Q: The target is an Hpt domain-containing protein from Sphingomonas.

Target sequence: MNALVFDDDLIAELDRSVGAAGRNALLSDLADWTEKIGDRLHLLIGAGDLKGARQEAHLLRNATARVGAFRLIDCLVEVELYAGVQLTEAVFASKLAGAVEEFVQHARLFAGQSFAVNSHATVAVISPPP

Starting minibinder: DEQRELLRRFARELARELAERKDDPEAIREIMRRYEERAAELFPEDDDEFYMADAIIVALAQAVRRGERDAIDLAEEILARL

Predicted complex (target, then binder):
């Protein structure tokens, strides 16, 4: 269910390092931050602030790489590498927005914020208090 | 344009190392770590070339891990677009 968004090996390592509750808290925090930075990237690119966009993409990529984030990272790498007209085109804006939405949705679902049961996995949904 | 030429050399050297060790995941991880350190030595963190170097490391390493592209070919495509 999460194979294209998360790296299973990295998720397992995170589980081992901080436990399921810690992992869920981290995924929830990453989702919130990714949503915020995704909105900010659209504003920075649209304003022509490509240096600012590059800096924000770099930080978000480093944070989300810890759990895989394959399609999101592909978009963030393009922001970091290129300052061209392609970043301002609707096609790229849609691709970035879709990658952000995908990651945020899956991270929140995995963290149990909606308490959705994901297929056949026996998942103890733990919502640790802050 | 001294920084941009340094970036091109950086990318080409990195691509050669990754292509040589493409079937060794631990070598790829070690190469990535070493070039992250080298990027920090070569490029000030406020320079665009620092972010470009870091992104090139990720792009090339992922392409090699996925078996999608030859690292040397991909590096030249990236550099042509910069």
């Amino acid at each position: 269910m999460n194979a294209l968004v998360f790296d299973d090996d990295l998720i397992a390592e995170l589980d081992r390092s901080v436990g399921a509750a810690g992992r869920n808290a981290l995924l929830s925090d990453l989702a919130d931050w990714t949503e915020k930075i995704g909105d900010r990237l659209h504003l920075l690119i649209g304003a022509g602030d490509l240096k600012g966009a590059r800096q924000e993409a770099h930080l978000l990529r480093n944070a989300t790489a810890r759990v895989g984030a394959f399609r999101l990272i592909d978009c963030l790498v393009e922001v970091e590498l290129y300052a061209g007209v392609q970043l301002t085109e609707a096609v790229f804006a849609s691709k970035l927005a879709g990658a952000v939405e995908e990651f945020v949705q899956h991270a929140r679902l995995f963290a149990g914020q909606s308490f959705a049961v994901n297929s056949h996995a026996t998942v103890a949904v733990i919502s640790p208090p802050p | 344009d001294e920084q941009r030429e340094l970036l091109r050399r950086f990318a080409r050297e990195l691509a050669r190392e990754l292509a040589e060790r493409k079937d060794d995941p631990e070598a790829i991880r070690e190469i990535m770590r070493r070039y992250e350190e080298r990027a920090a030595e070569l490029f000030p963190e406020d320079d665009d070339e620092f972010y470009m170097a870091d992104a090139i490391i990720v792009a090339l390493a992922q392409a090699v891990r996925r078996g999608e592209r030859d690292a040397i070919d991909l590096a030249e495509e990236i550099l042509a677009r910069l």

All structures and binding outcomes here are computed predictions, not measurements.

What happens with the binder mutations D48E/I56L/R81M?

A: Originally, D48 forms salt bridges with the target's K51 and R54, while I56 and R81 rest against its L81 and Y82, respectively. The mutant is a predicted loss, so the starting design remains the current lead. It cannot be placed reliably on the target, which leaves the cause unclear.

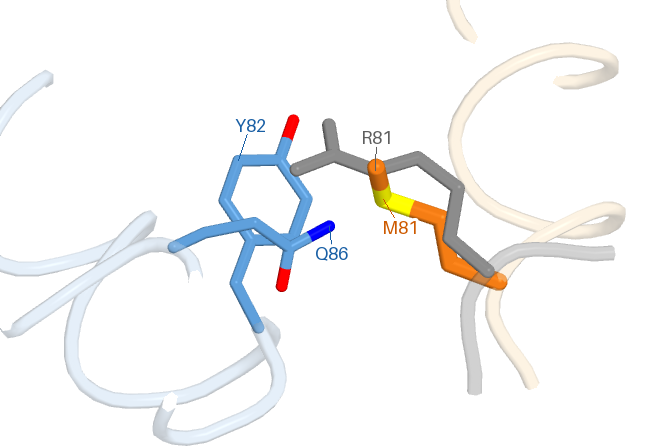
R81M is shown with target Y82 and Q86, with the old side chain gray, the new one orange and target residues blue. These views use one predicted model apiece and draw its polar contacts as dashes; the text goes by what most predictions agree on, which may be fewer bonds.

Q: How about D48N/Y51H/A59N?

A: Alongside D48's salt bridges, Y51 lies against target R54, Q55 and H58, and A59 grazes target V77. This mutant is expected to be a weaker binder. Its binding position is uncertain, though losing a negative charge and shrinking an aromatic ring could both contribute.

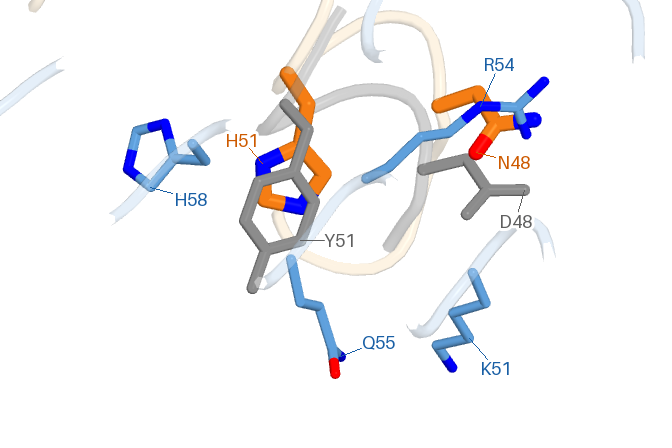
Y51H and D48N are shown with target K51, R54, Q55 and H58.

Q: What does K22R do?

A: K22 sits in a binder loop without any lasting target contact. Predicted binding is essentially unchanged, and the mutation is not kept. Arginine finds no steady partner either.

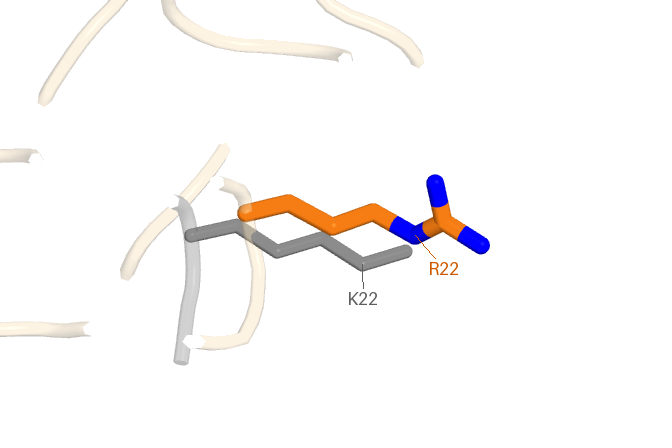
K22R is shown, with no target residue close enough to draw.

Q: And D47N/A55E?

A: Loop residue D47 has no regular partner, while A55, in helix 3, sits against target E80 and L81. The result is a large predicted loss, with no dependable model of the complex. Glutamate may crowd this spot and repel target E80, although its effect cannot be separated from D47N.

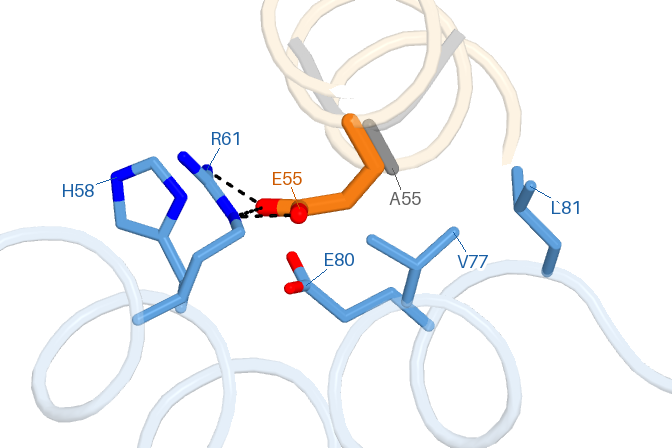
A55E is shown with target H58, R61, V77, E80 and L81.

Q: What about E2R/L82I?

A: E2, in helix 1, makes no sustained contact, and the binder's terminal L82 leans on target Y82. The pair gives a predicted gain and becomes the current lead. R2 stays unengaged, while I82 still meets Y82. Isoleucine's branching may suit that ring better, but neither mutation is tested alone.

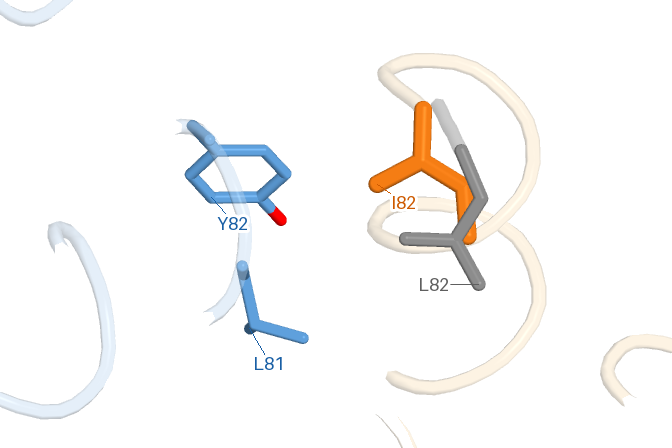
L82I is shown with target L81 and Y82.

Q: How does D47E/I78V/R81E compare?

A: D47 now brushes target K51. In helix 4, I78 contacts target L81, and R81 lies along target Y82 while hydrogen bonding to target Q86. The mutant is predicted to bind much more weakly. E47 has no steady partner; V78 and E81 retain the packing, but the Q86 bond and binder D48's bridge to K51 disappear. Those losses and valine's smaller surface may all matter.

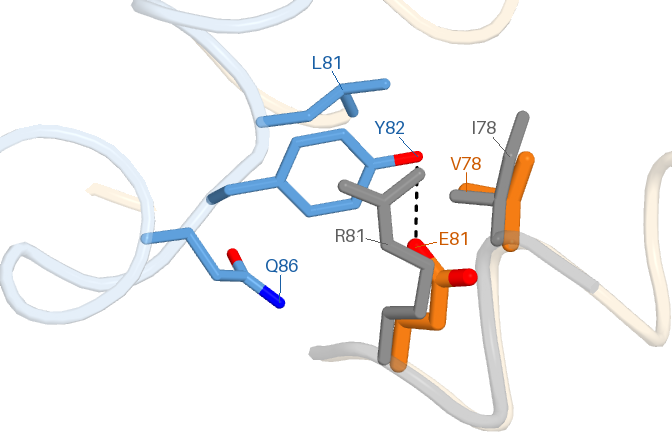
R81E and I78V are shown with target L81, Y82 and Q86.

Q: What happens with A55W?

A: A55 fits its methyl group against target E80 and L81. With tryptophan, the design is expected to be a far weaker binder. No reliable bound arrangement emerges; as with glutamate, the likely problem is too little room.

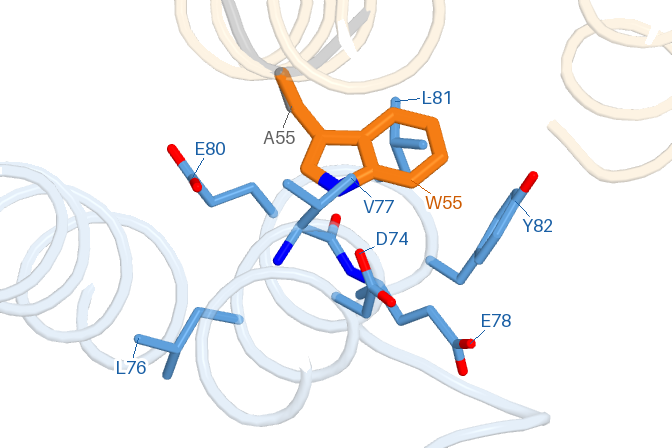
A55W, laid onto the earlier design's pose, is shown with target D74, L76, V77, E78, E80, L81 and Y82.

Q: And I56M?

A: I56, in helix 3, touches target L81. This mutation brings a large predicted gain and joins the current lead. M56 keeps that contact, and binder M52 now meets target R54, although D48 loses its bridge to target K51. Flexible, unbranched methionine may let the helix settle more favorably against the target.

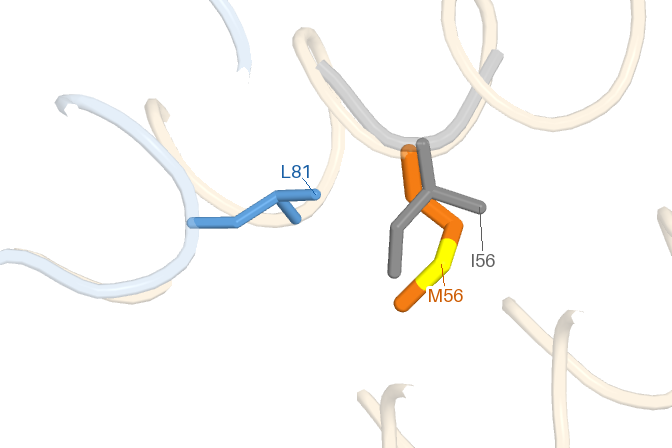
I56M is shown with target L81.

Q: Does R65L change anything?

A: R65 is in helix 3 but has no persistent target contact. Binding is predicted to stay about the same, so the current lead keeps arginine. Leucine does not engage the target either.

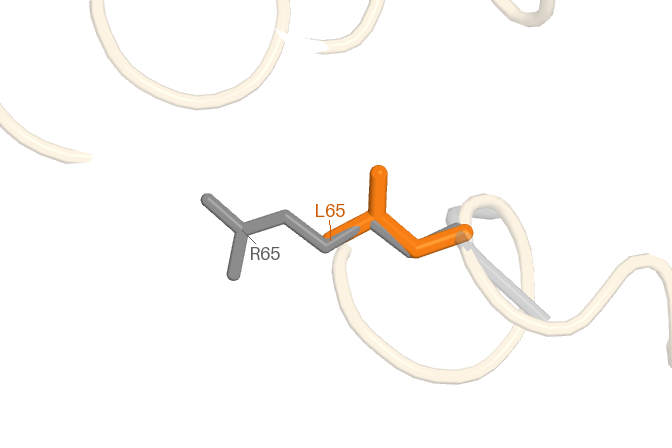
R65L is shown, with no target residue near enough to include.

Q: What comes of F50Y/D54S/Q62N?

A: All three lie in helix 3. F50 and D54 touch target H58, and D54 forms a salt bridge with target R61 while sitting near the target's negatively charged E80. Q62 has no steady partner. The mutant is predicted to bind more tightly, and all three mutations carry forward.

Y50 retains H58, S54 hydrogen bonds to R61, and N62 skims target I73 and D74. Binder V58 also gains contact with R61. Serine may relieve repulsion from E80 while still engaging R61, but its contribution is not isolated.

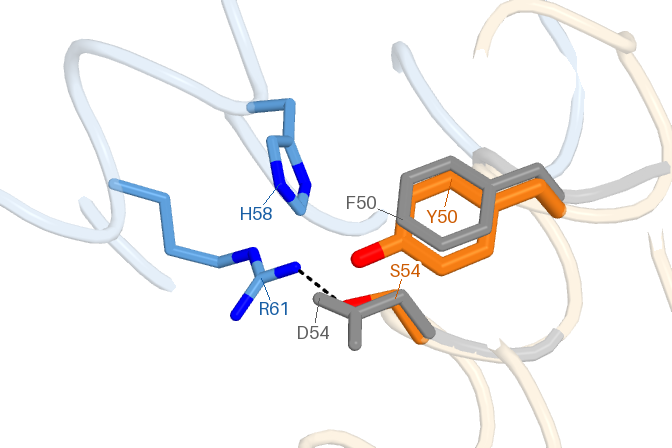
D54S and F50Y are shown with target H58 and R61.

Q: How about N62M/I82L?

A: N62 only just reaches target I73 and D74, and I82 rests on target Y82. Together the mutations give a predicted loss. M62 settles against I73 and L82 keeps Y82, but binder M52 loses target R54. This fits the earlier hint that isoleucine suits position 82, though both comparisons include a second mutation.

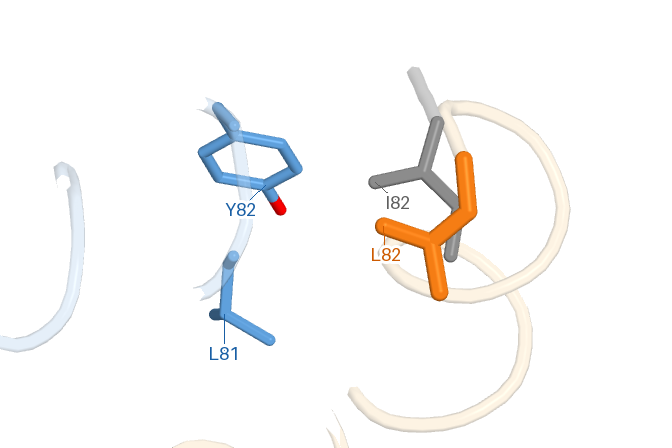
I82L is shown with target L81 and Y82.

Q: What does Y51G do?

A: Y51, in helix 3, spans target R54, Q55 and H58. The glycine mutant is expected to be a much weaker binder. G51 makes only glancing contact with target E80, while binder Y50 and M52 lose H58 and R54, respectively. The ring probably supports its neighbors' packing, and glycine may also destabilize the helix.

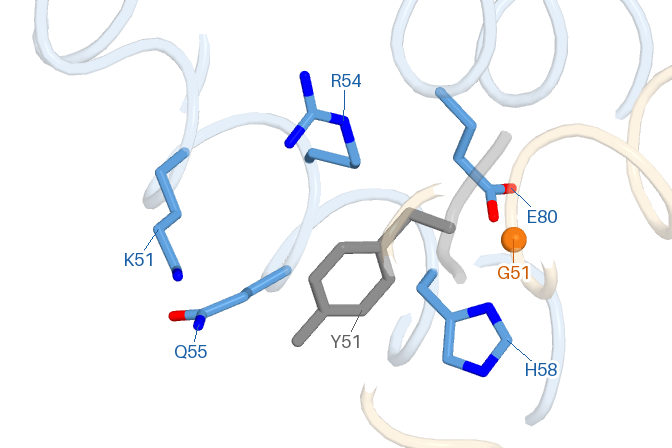
Y51G is shown with target K51, R54, Q55, H58 and E80.

Q: And D48M/Y50Q/Y51Q?

A: D48 lies against target R54 and pairs with its charge, Y50 contacts target H58, and Y51 covers both plus target Q55. The predicted loss is large. M48 touches R54 without a salt bridge, Q50 disengages, and Q51 keeps only R54. Binder D46's backbone hydrogen bond to target K51 also goes, as do the contacts of M52 with target R54 and A55 with target V77. Removing the charge and both rings probably loosens the whole patch.

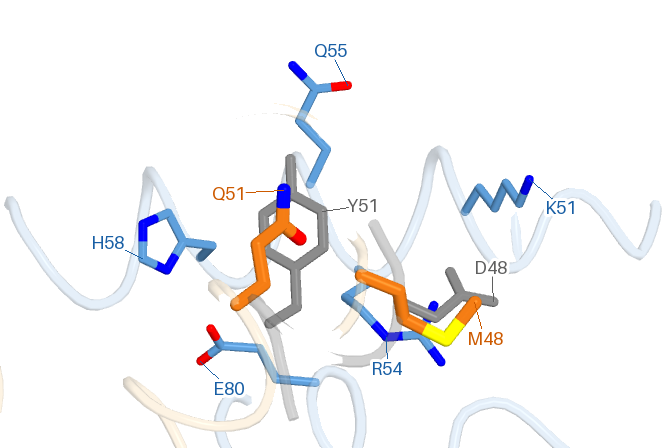
Y51Q and D48M are shown with target K51, R54, Q55, H58 and E80.

Q: What about Y51F/M56R?

A: Y51 covers target R54, Q55 and H58, while M56 only lightly touches target L81 in the current lead. This mutant is predicted to bind far more weakly, and its placement is unreliable. A charge beside hydrophobic L81 may be unfavorable, but losing tyrosine's hydroxyl could matter too.

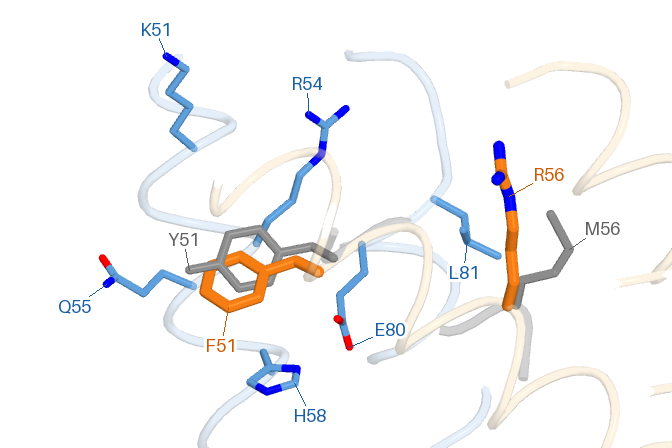
Y51F and M56R are shown with target K51, R54, Q55, H58, E80 and L81.

Q: How does Y51H fare alone?

A: It replaces the same tyrosine against target R54, Q55 and H58, and the outcome is a large predicted loss. H51 holds only R54, which binder M52 no longer contacts. A smaller, more polar ring apparently cannot cover this surface as tyrosine does.

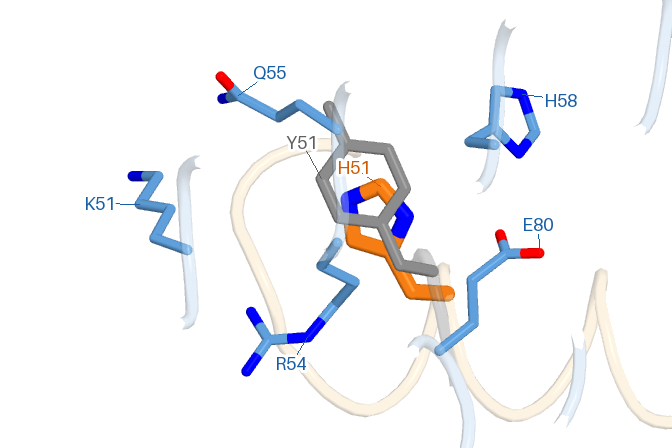
Y51H is shown with target K51, R54, Q55, H58 and E80.

Q: What happens with S54Q/I82R?

A: Binder S54 hydrogen bonds to target R61, and I82 contacts target Y82. The mutant is expected to be a far weaker binder. Q54 touches target H58 in place of bonding to R61, and R82 leaves Y82 to sit near target R54. Binder D48 and M52 lose their packing against R54, and Y50 loses H58. Repulsion between the arginines and the missing hydrogen bond are both plausible causes.

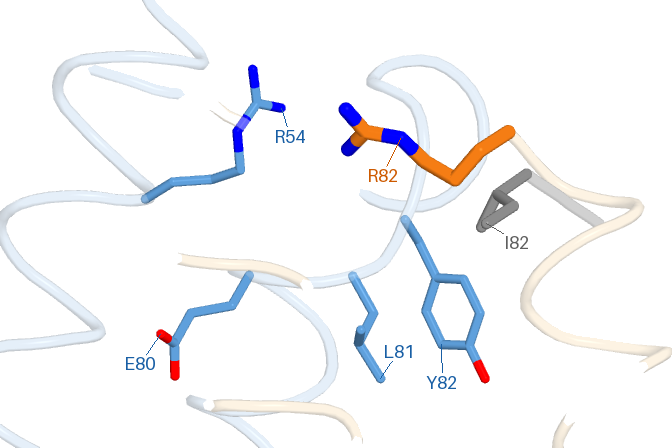
I82R is shown with target R54, E80, L81 and Y82.

Q: And A55H?

A: In the current lead, A55 nestles among target V77, E80 and L81. Histidine produces a large predicted loss, with no trustworthy bound structure. Glutamate, tryptophan and histidine differ chemically but are all larger than alanine, which points to crowding.

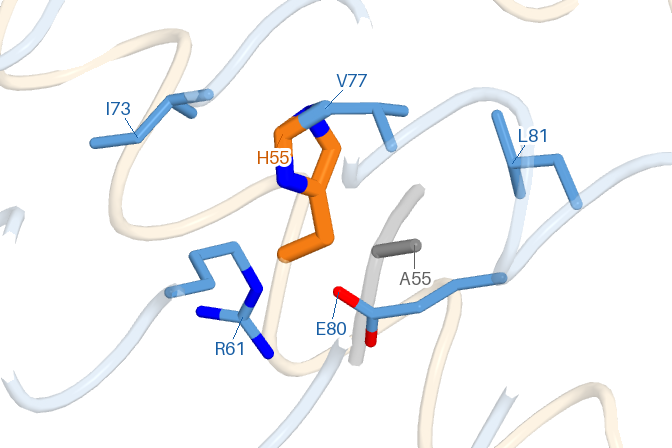
A55H is shown with target R61, I73, V77, E80 and L81.

Q: How does Y50I/Y51Q/R66K compare?

A: Y50 meets target H58, Y51 spans target R54, Q55 and H58, and R66, further along helix 3, forms a salt bridge with target D74. The mutant is predicted to bind much more weakly. K66 preserves the bridge, but I50 disengages and Q51 keeps only H58. Binder D46 loses its bond to target K51, D48 its packing against target R54, and M52 its contact with target L81. The tyrosine replacements seem the likelier cause.

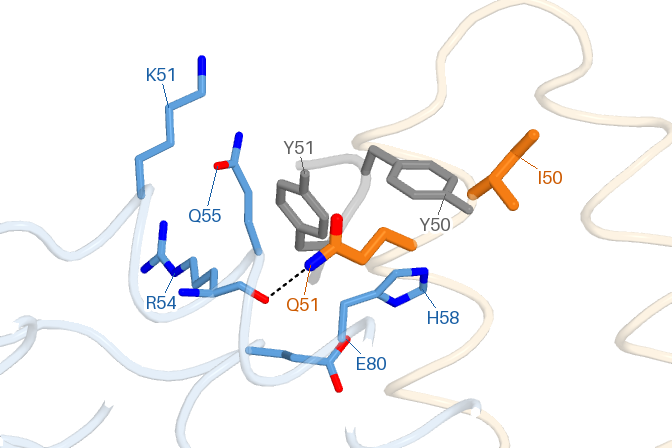
Y51Q and Y50I are shown with target K51, R54, Q55, H58 and E80.

Q: What about R81Y/I82W?

A: Binder R81 and I82 both lie against target Y82. This pair is a predicted loss. Y81 keeps that contact, while W82 instead hydrogen bonds to the backbone of target L81, and binder M52 loses L81. The new bond may not repay the packing given up.

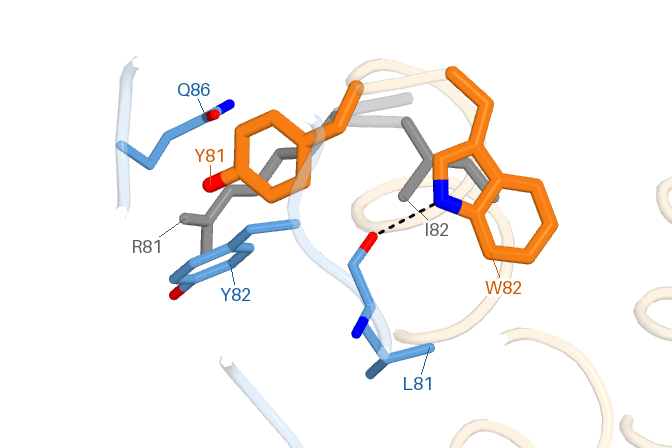
R81Y and I82W are shown with target L81, Y82 and Q86.

Q: Which design comes out best overall?

A: The one carrying E2R/F50Y/D54S/I56M/Q62N/L82I. It is expected to be a much stronger binder than the starting design, and its interface is modelled with confidence.

Final sequence: DRQRELLRRFARELARELAERKDDPEAIREIMRRYEERAAELFPEDDDEYYMASAMIVALANAVRRGERDAIDLAEEILARI

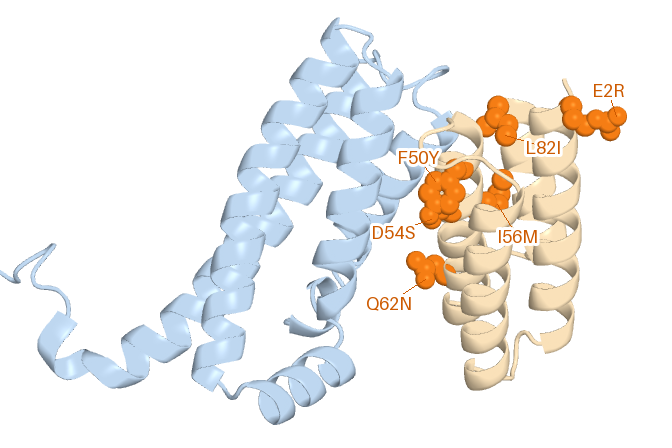
The final complex is shown with the target pale blue, the binder pale orange and side chains that differ from the start as orange spheres.

Q: What does this target want from a binder?

A: The predictions favor an interface carried mainly by helix 3. It has tyrosine at 51 across target R54, Q55 and H58, an aromatic ring at 50 against H58, and a small alanine at 55 among target V77, E80 and L81. Methionine at 56 gives the clearest predicted gain from one mutation, perhaps by helping position binder M52, which reaches target R54 and L81. V58 meets target R61 and V77, while I78, R81 and I82 gather around target Y82.

The favored polar contacts are D46's backbone hydrogen bond with target K51, an acid at 48 facing target R54, a small neutral serine at 54 bonding to target R61, and a positive charge at 66 facing target D74. Several of these preferences rest on combined mutations or modelled contacts alone.

The predictions argue most clearly against bulk at binder position 55 and against trading Y51 for smaller residues. More tentatively, they disfavor removing the charge at 48, placing an acid at 81, and putting arginine at 56 or 82.